# Changing a nanobody against a GAF domain-containing protein

The target, a GAF domain-containing protein from Ancylobacter mangrovi: MKAAQDIGGRFDAVLSALLDGTAGSRTTLRIDLPEFGFHVNDVAGEARRPEEKSLRGETGIDQRAVETVKWLDRERRPLIQGDLSNTDVPAPQALIEIYGARAQMLAPIIVKDALQGWISVHYSKGARDWSAADTAALDEAVKSVQAIIAPYAGRL

The starting nanobody: QVQLVESGGGLVQAGGSLRLSCAASGFTFGIPVAYWYRQAPGKEREWVAAIMIRSGVSRYADSVKGRFTISRDNAKNTVYLQMNSLKPEDTAVYYCNVEANRGPGRLEKYWGQGTQVTVSA

The predicted pose of the binder on its target:
Amino acid sequence: MKAAQDIGGRFDAVLSALLDGTAGSRTTLRIDLPEFGFHVNDVAGEARRPEEKSLRGETGIDQRAVETVKWLDRERRPLIQGDLSNTDVPAPQALIEIYGARAQMLAPIIVKDALQGWISVHYSKGARDWSAADTAALDEAVKSVQAIIAPYAGRL
Amino acid sequence: QVQLVESGGGLVQAGGSLRLSCAASGFTFGIPVAYWYRQAPGKEREWVAAIMIRSGVSRYADSVKGRFTISRDNAKNTVYLQMNSLKPEDTAVYYCNVEANRGPGRLEKYWGQGTQVTVSA
């Protein structure tokens, strides 16, 4: 309980910095860390603009069945989507229709050659031409999460 | 076998109300999210409302906000669309749409056959 709250707070801080650094609408982390009760079907961390609906506690969708996540598992590199209405890899319908995302970036968290989780950046105000600074901020968030989980990776 | 069965459509005068139902059966791994769409003659299908089944978090198209309410009864595996203050421009075939878990790695979309709503002036 307390250890899970501590690591969750560290995840939220990383995502808050990423939200600010990209001027995004919502940032999330999904990660399998059974020791802390984290499963990818729920967010392990989230930051969002006040007007955005939270994804926290929305556990009903099998996230690993989602096409963008299958793409991440196959390609093992960031997925950069400037316009969710016009993309080769379909974003989840609920993300668009209920949670209002119009553009996104995803980055994989790889541990021992497994897709352990991923970070998402959502943008709700329209199509977005993601910059090199945006992708660099996403990369730094990935490195921060990797550092946070490193002490626990041997038990995975 | 999985099924979505819509009901509750019909003919109603402007200003009236209808309640559409979408009953789901055979979805043993659950339905996390449901949607209502509609298609008027000569128009493209448009999204109307959506609901996250567990939480009840919902969203509406601007054209129906304040008049339509999406809800669910999880014990009956049924999603509803309460339509109040109906206008002739609400005339359309209304479709239930769900995203359903079908097993590990399988998230699939299903559509009902549609139910006609006709709003007379």

The site combines a target loop running from Glu58 to Asp62 with a helical stretch that presents Gln93, Ala94, Glu97, Ile98 and Tyr99. The target's Lys53 and Lys70 also meet the binder. Numbering is sequential along each chain, with no antibody scheme applied.

All structures and binding outcomes here are computed, and none has been checked by experiment. Each mutant is built from and compared with the template, the best design so far, beginning with the starting nanobody.

## p.Arg54Gly

Looking at p.Arg54Gly, the predicted binding verdict is neutral. In CDR2, the binder's Arg54 hydrogen-bonds to target Thr59, whereas glycine makes no lasting contact. That bond appears dispensable, but the template keeps arginine.

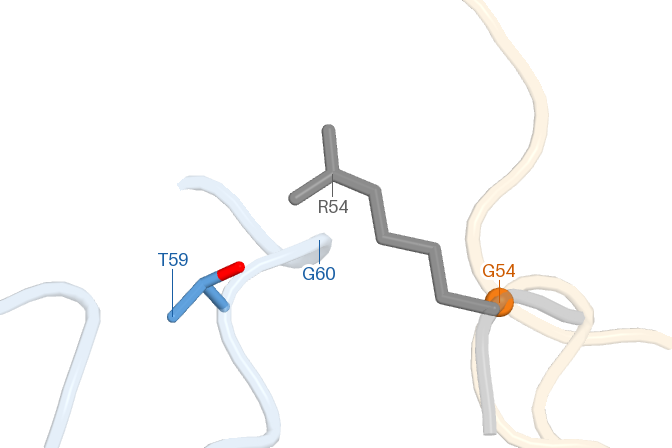
The p.Arg54Gly change with target Thr59 and Gly60, showing the old side chain in gray, the new in orange and target residues in blue. Throughout, dashed lines are the polar contacts of just the one model drawn; the description keeps to bonds found in a majority of the models.

## p.Val57Arg

Owing to p.Val57Arg, the modelled complex weakens sharply. The binder's Val57, in CDR2, rests against target Lys53. Arginine keeps that contact, reaches target Ile98, hydrogen-bonds to target Tyr99 and the Ser54 backbone, and forms a salt bridge with target Glu58. Meanwhile, binder Arg59 stops packing against target Glu97. Despite its added contacts, the long, charged side chain may fit less well than compact valine.

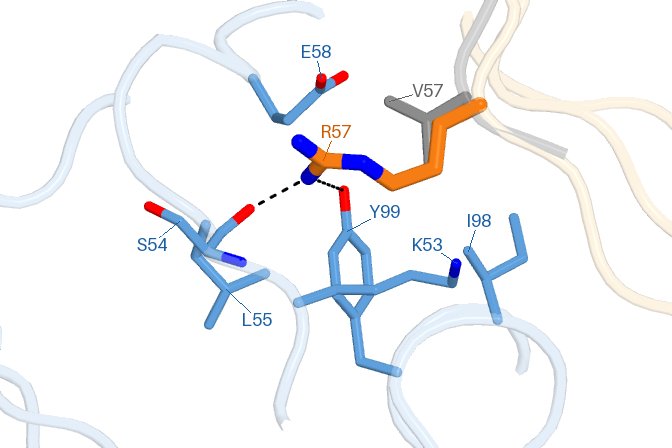
The p.Val57Arg change with target Lys53, Ser54, Glu58, Ile98 and Tyr99.

## p.Ser58Gly

Predicted binding after p.Ser58Gly is worse than the template's. Both serine and glycine at this CDR2 position only graze target Lys53, so contacts do not explain the decline. Glycine may loosen the binder's backbone.

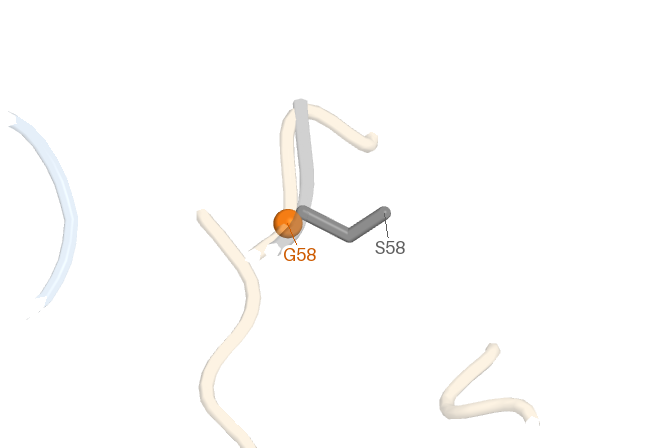
The p.Ser58Gly change, with no target residue near enough to draw.

## p.Val57Pro

With p.Val57Pro installed, the nanobody is expected to be a far inferior binder. Proline gives up valine's packing on target Lys53 and only brushes target Glu58, although binder Val33 gains contact with target Ala94. Both replacements at position 57 fare badly, suggesting that valine's branched shape suits this part of CDR2.

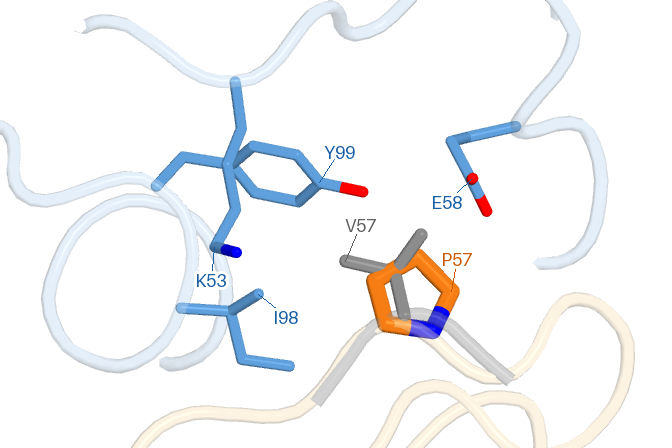
The p.Val57Pro change with target Lys53, Glu58, Ile98 and Tyr99.

## p.Tyr35Asn + p.Ser55Gly

For p.Tyr35Asn + p.Ser55Gly, the computed verdict is strongly unfavorable. In the template, CDR1 Tyr35 lies against target Gln93 and Glu97 and hydrogen-bonds to the target's Ala94 backbone, while CDR2 Ser55 bonds to target Glu58. The mutant cannot be placed reliably on the target. Losing the ring, the serine hydroxyl or both could be responsible.

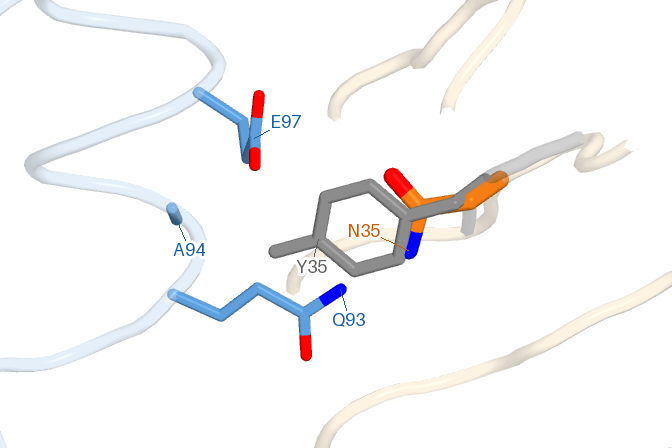
The p.Tyr35Asn change, laid onto the template's pose, with target Gln93, Ala94 and Glu97.

## p.Arg106Glu

The p.Arg106Glu change is predicted to weaken the complex. Either side chain at this CDR3 position sits at the fringe of target Asp62 and Ala65. With contacts unchanged, one possible cause is repulsion between the new glutamate and the target's aspartate.

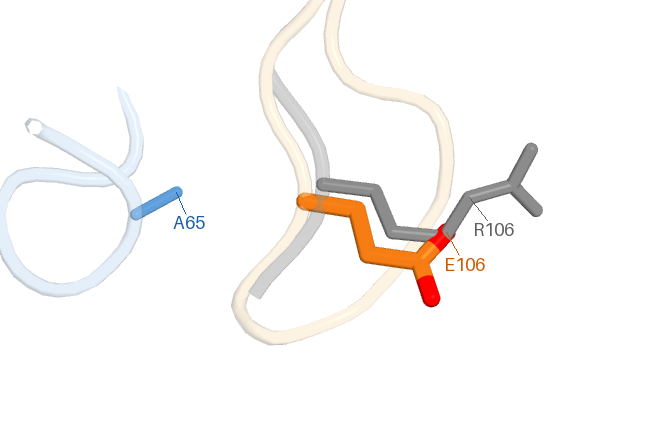
The p.Arg106Glu change with target Ala65.

## p.Ser58Arg + p.Gly103Arg

Modelled binding after p.Ser58Arg + p.Gly103Arg falls far below the template's. CDR2 Ser58 only skims target Lys53, and CDR3 Gly103 only skims target Asp62, yet the mutant has no dependable binding pose. These faint contacts explain little. Either arginine might disturb the binder's local shape.

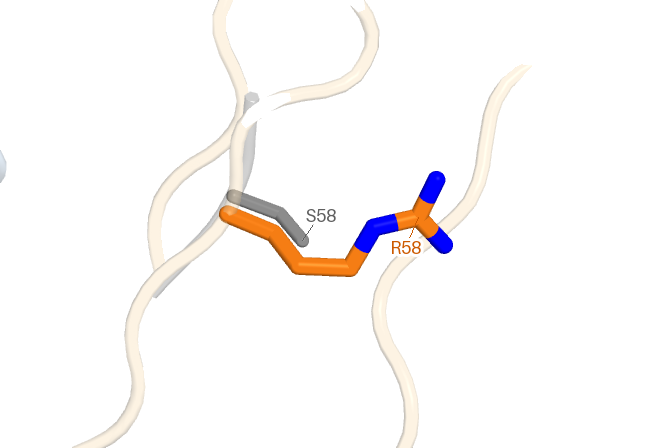
The p.Ser58Arg change, with no target residue close enough to show.

## p.Pro32Tyr

Carrying p.Pro32Tyr, the nanobody is predicted to be an inferior binder. Tyrosine covers target Gly60 and Ile61 as proline does, and binder Leu107 gains packing on that isoleucine. Contacts therefore leave the decline unexplained, though proline's rigidity may help hold CDR1 in shape.

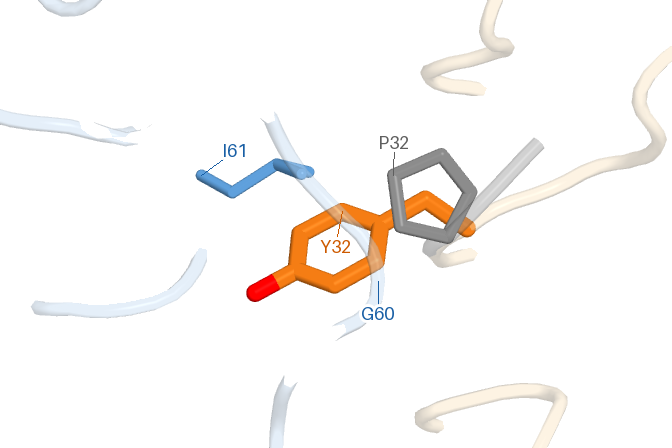
The p.Pro32Tyr change with target Gly60 and Ile61.

## p.Asn101Ser

Looking at p.Asn101Ser, the predicted verdict is unfavorable. CDR3 Asn101 hydrogen-bonds to the backbone of target Gly60, which the shorter serine seems unable to reach. Binder Lys109 also loses its bond to target Gln93.

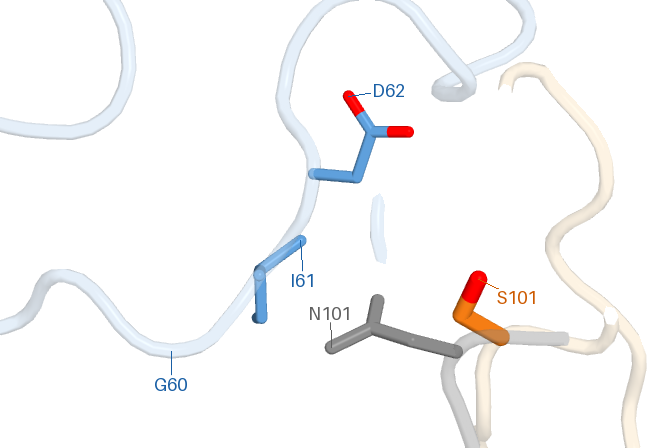
The p.Asn101Ser change with target Gly60, Ile61 and Asp62.

## p.Val33Trp

Owing to p.Val33Trp, the computed complex weakens greatly. CDR1 Val33 lightly touches target Ala94 and Ile98, while the tryptophan mutant finds no convincing pose. A light contact need not mean spare room, and the large indole probably crowds the interface.

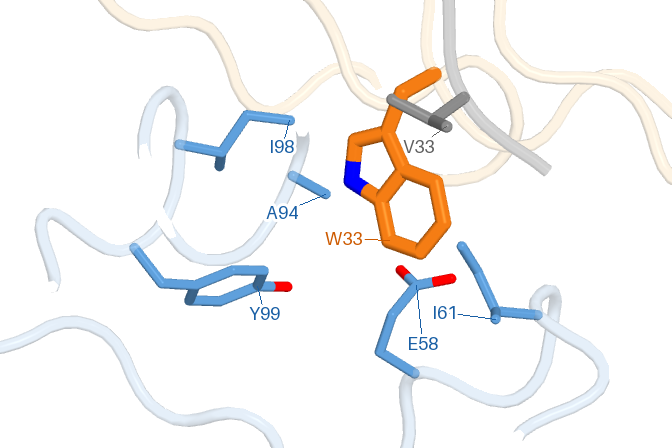
The p.Val33Trp change with target Glu58, Ile61, Ala94, Ile98 and Tyr99.

## p.Ala50Gly

Predicted binding after p.Ala50Gly is far better than the template's. CDR2 Ala50 presses against target Ile98, which glycine hardly touches. Binder Tyr35 now packs on that isoleucine, and binder Glu99 gains packing on target Gln93 and a hydrogen bond to the target's Ala94 backbone. Binder Arg59 loses its packing on target Glu97.

Removing a methyl group apparently lets the target helix settle closer to neighboring binder residues. This mutant becomes the template.

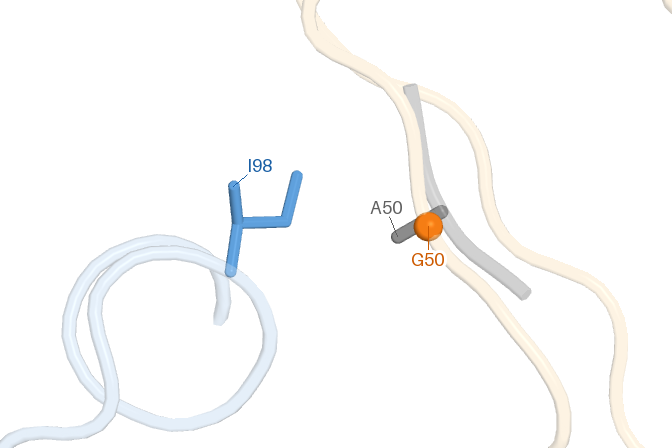
The p.Ala50Gly change with target Ile98.

## p.Tyr35His + p.Gly105Tyr

With p.Tyr35His + p.Gly105Tyr installed, the nanobody is expected to be a superior binder. In CDR1, histidine retains tyrosine's packing on target Gln93 and Ile98, leaves Glu97, and hydrogen-bonds to Gln93 in place of the Ala94 backbone. In CDR3, Tyr105 preserves glycine's backbone bonds to target Asp62 and Lys70 and adds packing on target Arg64.

Elsewhere, binder Val33 settles against target Ile61 and Ala94, binder Tyr37 loses a bond to target Glu97, and binder Arg59 sits near the like-charged target Arg102. A smaller ring at 35 or added surface at 105 could help, but neither is tested alone. Both changes enter the template.

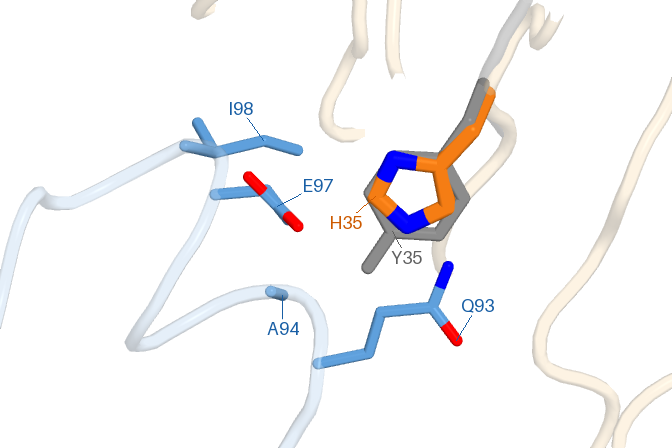
The p.Tyr35His change with target Gln93, Ala94, Glu97 and Ile98.

## p.Asn97Ala

For p.Asn97Ala, the computed verdict is neutral. Alanine drops the hydrogen bond from CDR3 Asn97 to target Gln93, while binder Glu99 gains one to that residue's backbone, perhaps compensating. The template keeps asparagine.

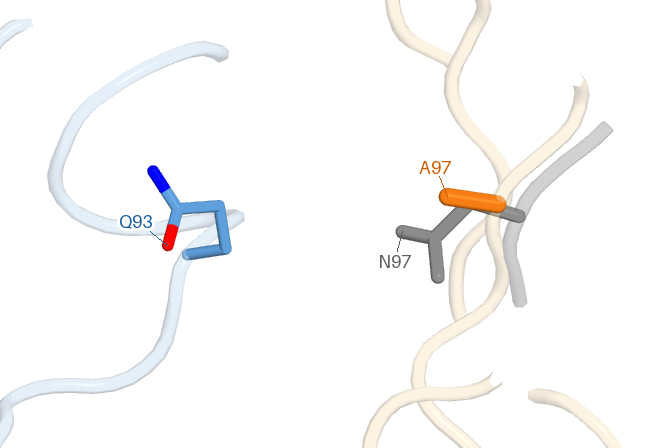
The p.Asn97Ala change with target Gln93.

## p.Leu107Phe

Owing to p.Leu107Phe, the modelled complex strengthens. CDR3 Leu107 only brushes target Ile61, Ala65 and Val66, whereas phenylalanine packs against these and target Pro92. The broader ring likely fills this hydrophobic patch better.

Binder Glu99 gains a bond to the backbone of target Gln93, while binder Tyr37 and Asn97 lose their bonds to that glutamine. Binder Arg59 is also no longer close to target Arg102. The change joins the template.

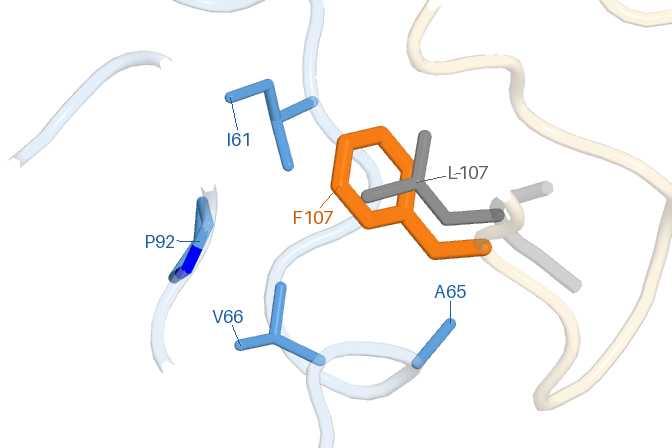
The p.Leu107Phe change with target Ile61, Ala65, Val66 and Pro92.

## p.Gly50Asp + p.Glu99Leu

Predicted binding after p.Gly50Asp + p.Glu99Leu is far worse than the template's, and no reliable pose emerges. Aspartate puts bulk and charge at the CDR2 position beside hydrophobic target Ile98. In CDR3, leucine's side chain cannot reproduce Glu99's hydrogen bonds to the target backbone at Gln93 and Ala94. Either change could account for the result.

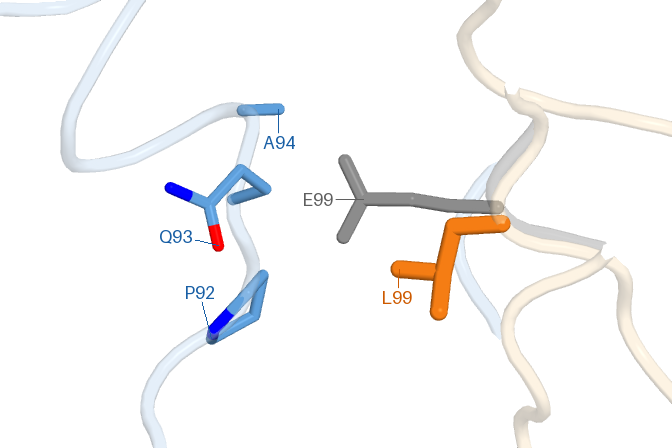
The p.Glu99Leu change, laid onto the template's pose, with target Pro92, Gln93 and Ala94.

## p.Met52Arg + p.Glu99Pro

With p.Met52Arg + p.Glu99Pro installed, the nanobody is expected to be a much poorer binder, and its position on the target is uncertain. CDR2 Met52 normally nestles against target Glu58, Ile98 and Tyr99, where arginine could bury a charge. Proline removes binder Glu99's carboxylate and constrains CDR3. Both mutants that replace this glutamate fare badly, but each carries another change.

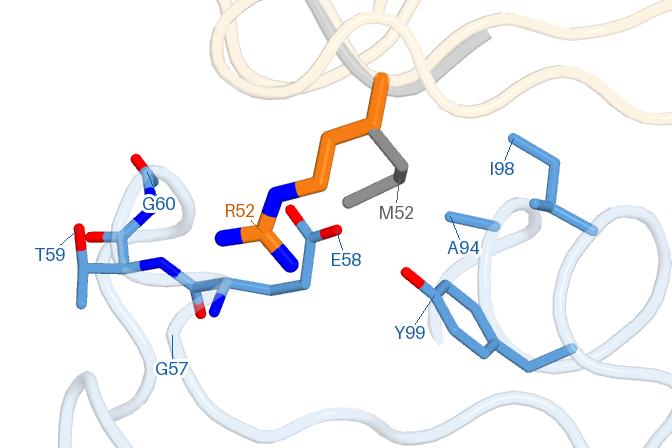
The p.Met52Arg change, laid onto the template's pose, with target Glu58, Thr59, Ile98 and Tyr99.

## The resulting design

The best design carries p.Tyr35His + p.Ala50Gly + p.Gly105Tyr + p.Leu107Phe. Its modelled interface is confident, and its predicted binding is far better than the starting nanobody's.

Its sequence: QVQLVESGGGLVQAGGSLRLSCAASGFTFGIPVAHWYRQAPGKEREWVAGIMIRSGVSRYADSVKGRFTISRDNAKNTVYLQMNSLKPEDTAVYYCNVEANRGPYRFEKYWGQGTQVTVSA

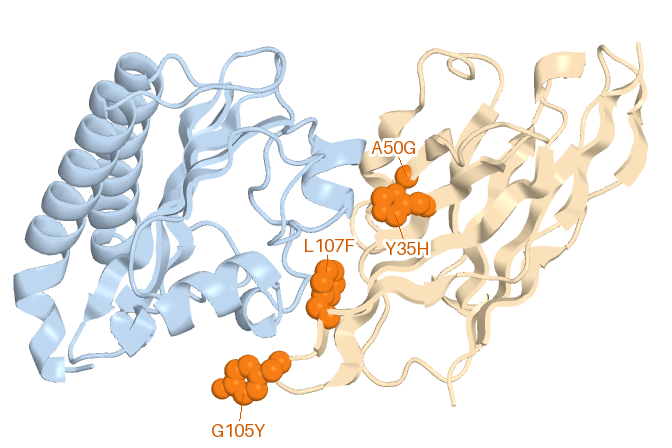
The final complex, with the target pale blue, the binder pale orange and side chains that differ from the start as orange spheres.

## What this target wants from a binder

Around the target's Gln93 to Tyr99 helix, the predictions favor a close fit: glycine at binder position 50, compact Val33, and Met52 against target Ile98 and Tyr99. Binder Glu99 bonds to the helix backbone, while framework Trp47 and CDR2 Arg59 meet target Glu97. Binder His35 and Tyr105 are supported only as a pair.

On the target patch formed by Ile61, Ala65, Val66 and Pro92, the predictions favor phenylalanine over leucine at binder position 107. They also favor keeping binder Pro32 and Asn101 against the target's Gly60 loop, and binder Val57 and Ser58 beside target Lys53. The hydrogen bonds from binder Arg54 and Asn97 appear optional.

The predictions argue against bulk at binder position 33, arginine or proline at 57, glycine at 58 and glutamate at 106. With less certainty, they discourage charge at 50 or 52 and the loss of binder Glu99.